Student: The target is an RNA 2',3'-cyclic phosphodiesterase from Methanoplanus: MTRVFVAIELPQEIKEQFHAVHGRLKESDAKLTFVNPDIAHITLKFIGEVNEEKLSEIITALKKLTCESFEMATGKPELNSRKNPRIIWISCTDKGESEKLFSAVEELLSQAGIPKEKRDFKAHATLARIKKYSPGLKEIIYQNSDGCFCFSPDKFKVSAIYLKKSTLTPQGPVYEDILEVEF

The starting design is a 67-residue minibinder: GSPKFDRLVEEYPDVFRVLGIDTAGYTSLRDMLAAHGKTVDELLDVVFQLDDEEMMEFYEVLEEEEQ

Modelled complex:
Amino acid sequence: MTRVFVAIELPQEIKEQFHAVHGRLKESDAKLTFVNPDIAHITLKFIGEVNEEKLSEIITALKKLTCESFEMATGKPELNSRKNPRIIWISCTDKGESEKLFSAVEELLSQAGIPKEKRDFKAHATLARIKKYSPGLKEIIYQNSDGCFCFSPDKFKVSAIYLKKSTLTPQGPVYEDILEVEF
Amino acid sequence: GSPKFDRLVEEYPDVFRVLGIDTAGYTSLRDMLAAHGKTVDELLDVVFQLDDEEMMEFYEVLEEEEQ
């Protein structure tokens, strides 16, 4: 069984800016587990564990993708929930192209027997997971008046998706690219 | 166990394997962790490797068991 997901990669110039954002988040008393910037991504579809036959079907299906390249922009950090925050992420925005890409990927995967998600797609990249919340975290994220969380550059081109293998280890996740679909 | 706990055991064998946990015979996530000398923090170190939505499934079970 192989645990797999489909993702958009963030470019190096966006990933490198995660370090400064992480530095600012460390100023709170919250206990945070930061996402390694080198593996930061936008998940299009989490598939889960599949056998070799299903994996081959998924690869064949994803190779059929047709898509035009498009631009996305990173937003400011935000909490996944104001009431019960567990995740700090950035929303990534565009003119509807990522929603179309998501729908196309879901349709192809559905033809390979992978159920469609019923939730609305919201493109985002995770910055950190929250082990222990602290009220000061909201002040750092939402009441910062100096623009210290602005990505510059904040825009990037999306011209590929990746099928990735995920392996859980005592030292953290290991990702391997199974397939790149360029467009 | 509860339906949500039973689904965690069925769907996430890799999480429990990394933690060195034998899942047979348990009905509670917290009891299973305690019987293996594991804390919730140790569970979260592994669970935080999962996708955001998968991680939230574990929190749902943990929150149910606090009642």

How does it sit?

Tutor: All structures and binding outcomes here are computed predictions, not measurements. The binder docks mainly through helices 4 and 5 and their connecting loop. Its F48 rests against target T33 and R129 to K131, while its Q49 and L50 meet target L168. Acidic binder side chains pair with target R3, R86, R119, R129 and K131.

Student: Say whether the binder edits V18→F + Q49→F raise binding.

Tutor: They don't; predicted binding is flat, so the start remains the current lead. F18 adds contact with target T169. F49 still touches target L168, G172 and P173 but loses glutamine's hydrogen bond to the T169 backbone. Gains and losses may cancel.

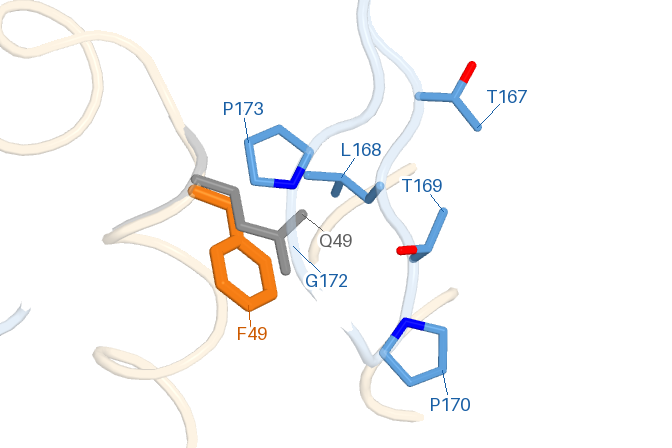
Q49→F near target L168, T169, G172 and P173, with the old side chain gray, the new one orange and target residues blue. Here and below, any dashes link polar atoms that lie close in one sampled model; only those that persist from model to model count as bonds in the text.

Student: Q49→N + M55→I: good idea or bad idea?

Tutor: Bad idea; predicted binding drops sharply. The shorter N49 loses the hydrogen bond to target T169, and branched I55 keeps target R129 but leaves I87. Reduced reach could matter at either position.

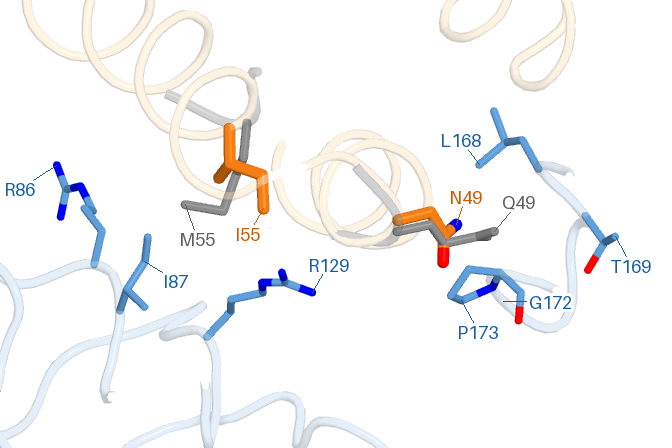
Q49→N + M55→I with target I87, R129, L168 and T169.

Student: Does F48→D + Y59→E make the binder stick better?

Tutor: No, it makes predicted binding worse. D48 hydrogen-bonds to target T33 and forms a salt bridge with K131, while E59 pairs with target R86. These polar links apparently cannot replace the packing of the two rings.

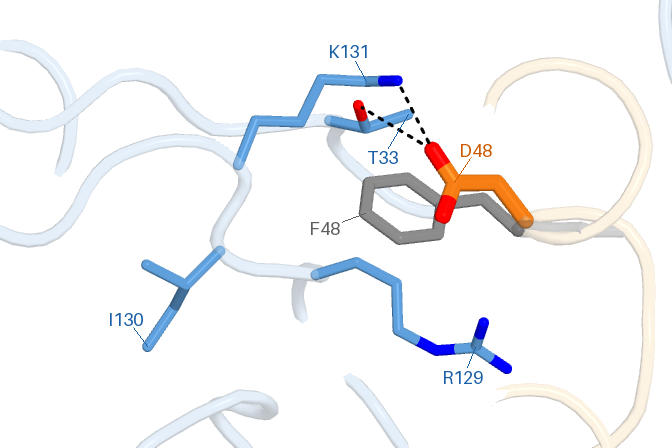
F48→D with target T33, R129, I130 and K131.

Student: Does the E53→S + E54→V variant hold on more tightly?

Tutor: Seemingly yes; predicted binding improves, making it the current lead. S53 gives up a salt bridge with target R119 but removes a negative charge beside target E117. V54 loses the bridge to target R3 and stays against F46, while binder D14 now pairs with R3. Less repulsion and a nonpolar neighbor for the target's ring may both help.

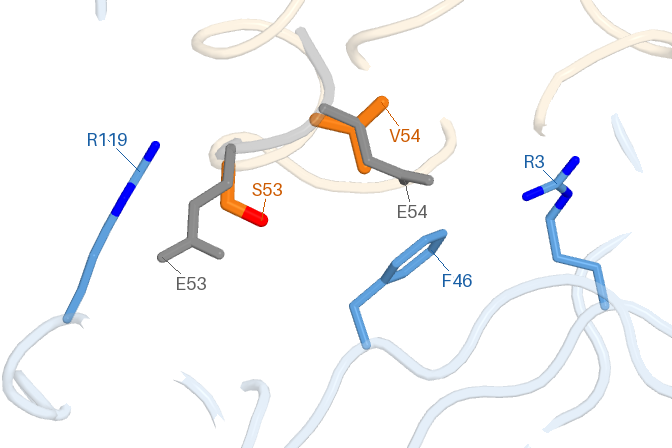
E53→S + E54→V with target R3, F46 and R119.

Student: Say whether D14→E + Q49→Y raises binding.

Tutor: It doesn't; modelled binding is level. E14 retains both the attraction to target R3 and the like charge near target E49. Y49 extends contact from target P173 to T33, L168 and G172, but binder D51 loses its hydrogen bond to target T43, possibly offsetting that.

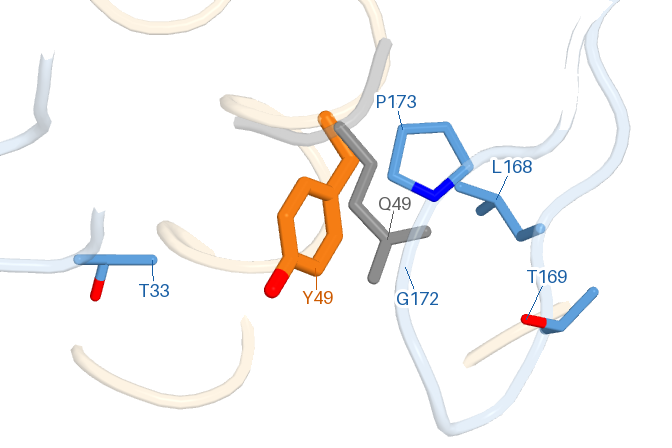
Q49→Y with target T33, L168, G172 and P173.

Student: E57→Y + Y59→V: good idea or bad?

Tutor: Neither, really; predicted binding holds steady. Position 57 has no lasting target contact either way. V59 still leans on target R86 but lacks tyrosine's hydrogen bond to R129, suggesting that bond is dispensable.

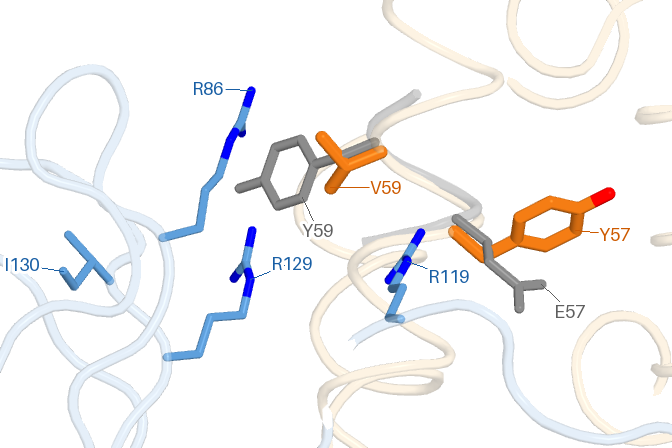
E57→Y + Y59→V with target R86, R119 and R129.

Student: Would F48→M + Q49→N make it stick better?

Tutor: No, predicted binding weakens. In the current lead, F48 lies against target V35, T126, A128 and R129; M48 keeps R129 but shifts to T33, I130 and K131. N49, like glutamine, touches target P173. The ring may fit better, though asparagine could share the blame.

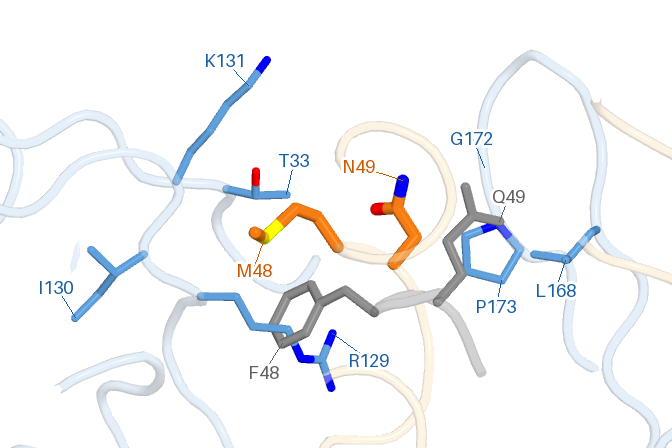
F48→M + Q49→N with target T33, R129, K131 and P173.

Student: Does the D41→E + D51→P variant grip more tightly?

Tutor: Seemingly not; its predicted grip loosens greatly. E41 switches its salt bridge from target R129 to K31. In the loop, P51 stays against target F46 but loses aspartate's hydrogen bond to T43. Proline also restricts the backbone, which may add to the cost.

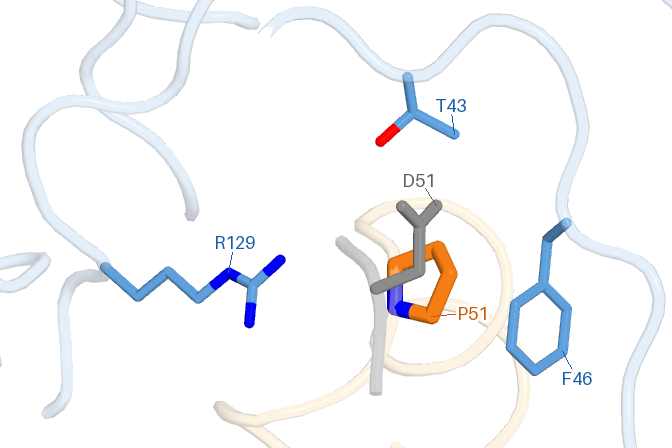
D51→P with target T43, F46 and R129.

Student: Say whether S53→K + V54→H raises binding.

Tutor: It doesn't; it lowers predicted binding substantially. Where serine only grazes target R119, K53 lies against it and pairs with target E117. H54 keeps contact with target F46. A positive charge beside arginine, or a more polar neighbor for the ring, may outweigh the new salt bridge.

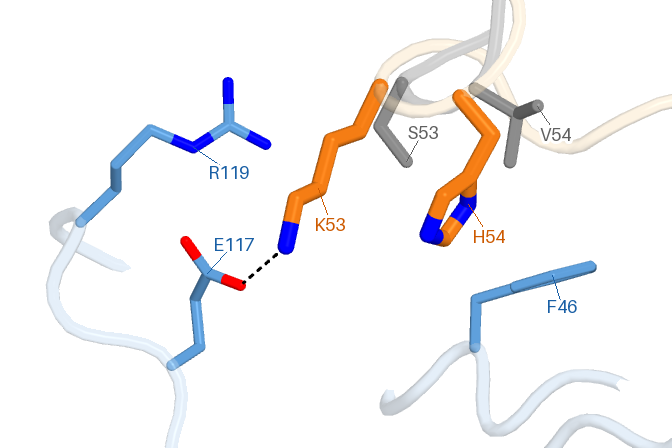
S53→K + V54→H with target F46, E117 and R119.

Student: Is D14→E + E63→D a good idea or a bad one?

Tutor: A good one; predicted affinity rises, and this becomes the current lead. E14 keeps the salt bridge to target R3 and moves its packing from target L168 to E49, which binder R17 now pairs with. D63 keeps the bridge to target R86. R17's pairing may help, but it also appears with D14→E + Q49→Y without a gain, so the contacts don't fully explain this.

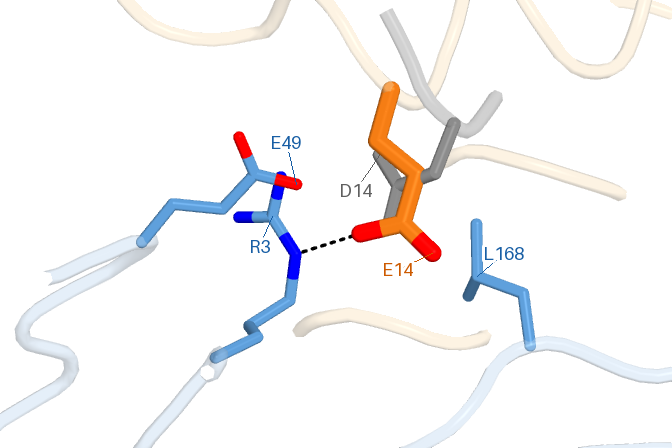
D14→E with target R3, E49 and L168.

Student: In your view, does R17→Y + L50→I make it stick better?

Tutor: No, predicted binding is much worse. Y17 loses the salt bridge to target E49 and finds no stable replacement. I50 keeps target R3 and F46 but loses L168, perhaps because it branches nearer the backbone. Either loss could matter.

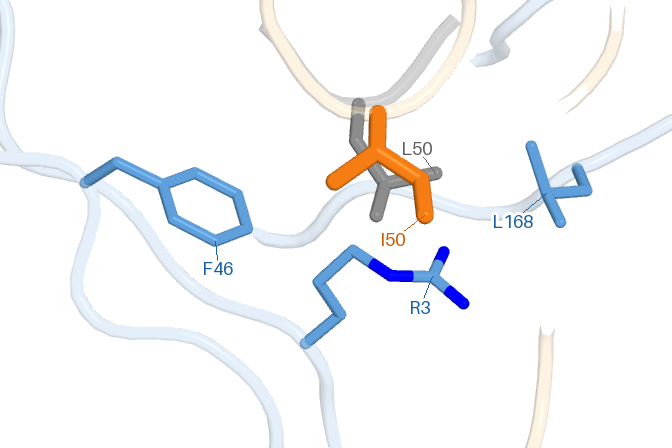
L50→I with target R3, F46 and L168.

Student: Does the V46→Y + F48→V variant hold the target more tightly?

Tutor: Seemingly not; its modelled hold is far weaker. Y46 settles against target L168, which valine only brushes. V48 loses target T33, V35, T126 and A128, touching just I87 and R129, and the binder shifts position. Removing one ring or adding the other may displace it.

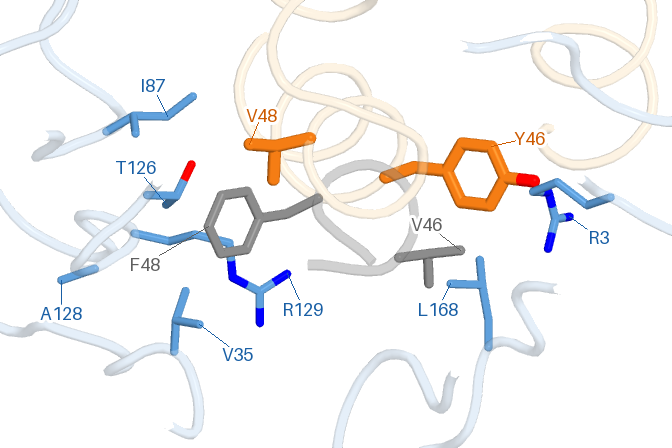
V46→Y + F48→V with target V35, I87, A128, R129 and L168.

Student: Say whether E14→D + L50→F raises binding.

Tutor: It doesn't; predicted binding falls. D14 keeps glutamate's partners, and F50 keeps leucine's while adding a backbone hydrogen bond with target R129. Binder D41 loses its own backbone bond there, but the contacts offer no clear explanation.

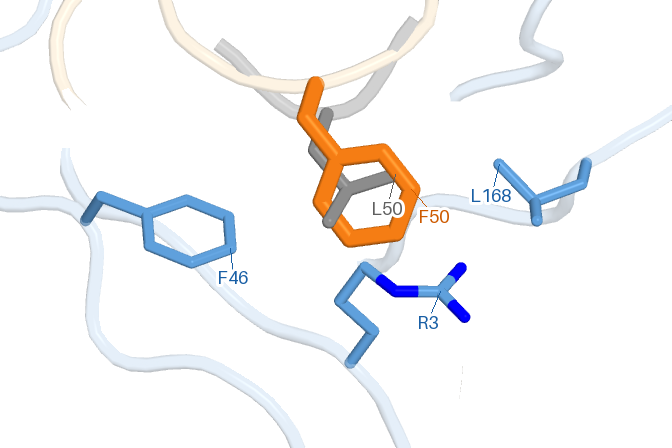
L50→F with target R3, F46 and L168.

Student: Q49→L + E60→Y: good or bad for binding?

Tutor: Bad; computed binding drops. L49 retains target P173 but leaves L168 and G172. Y60 gives up a salt bridge with target R119 and makes no lasting contact. Both losses plausibly contribute.

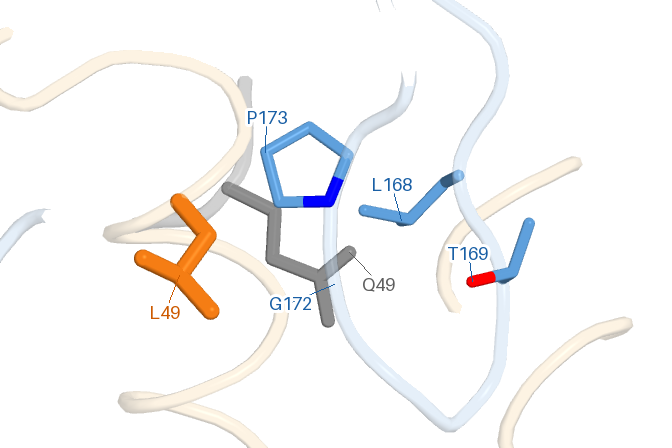
Q49→L with target L168, G172 and P173.

Student: Does P13→E + E14→H help the binder stick?

Tutor: No, predicted binding stays roughly where it is. P13 only skims target E49, and E13 has no regular partner. H14 replaces the salt bridge to target R3 with a hydrogen bond and removes the like charge beside target E49, perhaps an even trade.

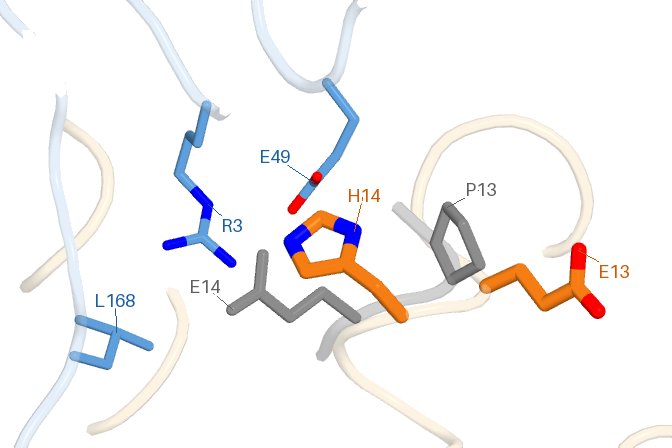
P13→E + E14→H with target R3, E49 and L168.

Student: Does the L50→D + M55→L variant hold on more firmly?

Tutor: Seemingly not; its expected grip is far looser. D50 pairs with target R3 and still touches F46, but loses L168. L55 preserves methionine's contacts with target I87 and R129. Putting charge in leucine's largely nonpolar site is the likelier cause, though the edits come together.

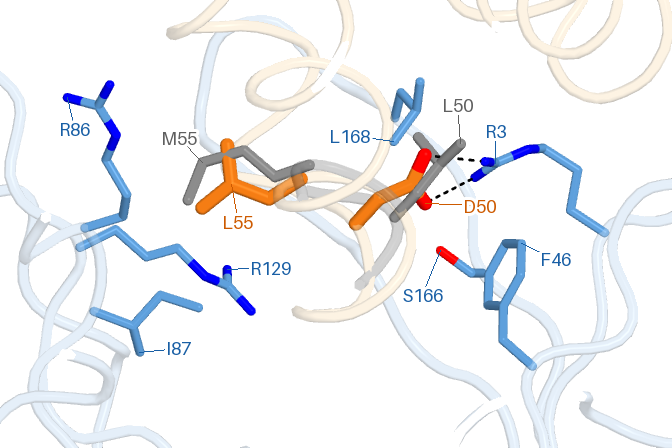
L50→D + M55→L with target R3, F46, I87, R129 and L168.

Student: Which design comes out best overall?

Tutor: The one carrying D14→E + E53→S + E54→V + E63→D. It is predicted to bind far better than the start, with a confidently modelled interface: GSPKFDRLVEEYPEVFRVLGIDTAGYTSLRDMLAAHGKTVDELLDVVFQLDDSVMMEFYEVLDEEEQ

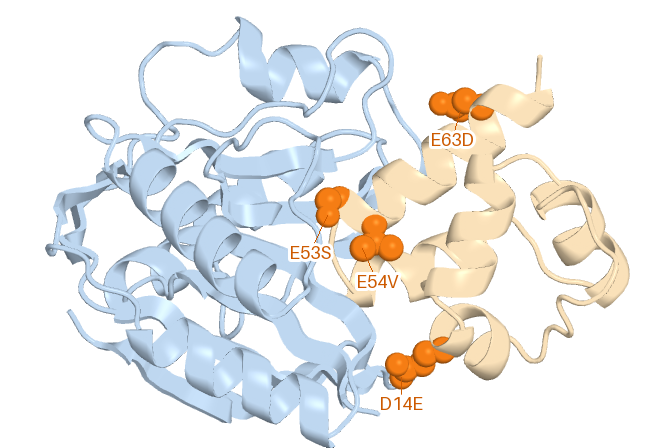
The final complex, with the target pale blue, the binder pale orange and side chains that differ from the start as orange spheres.

Student: What does this target want from a binder?

Tutor: The predictions favor a nonpolar center with acids facing the target's basic residues, though paired edits leave individual preferences uncertain. The center is the binder's aromatic F48 on target T33, V35, T126, A128 and R129, and its L50 between target R3, F46 and L168. Every variant replacing either fares worse. Binder V54 and M55 add packing on target F46 and I87, respectively.

Among the binder's acids, D51 hydrogen-bonds to target T43, and D52 to target H124 and T126. D41 and D45 pair with target R129 and K131, E60 with target R119, D63 with target R86, and E14 with target R3.

On the binder, the predictions also favor small, uncharged residues at 53 and 54, and glutamine or an aromatic ring at 49. They argue against proline at 51, charge at 48 or 50, and buying a salt bridge at the expense of central packing.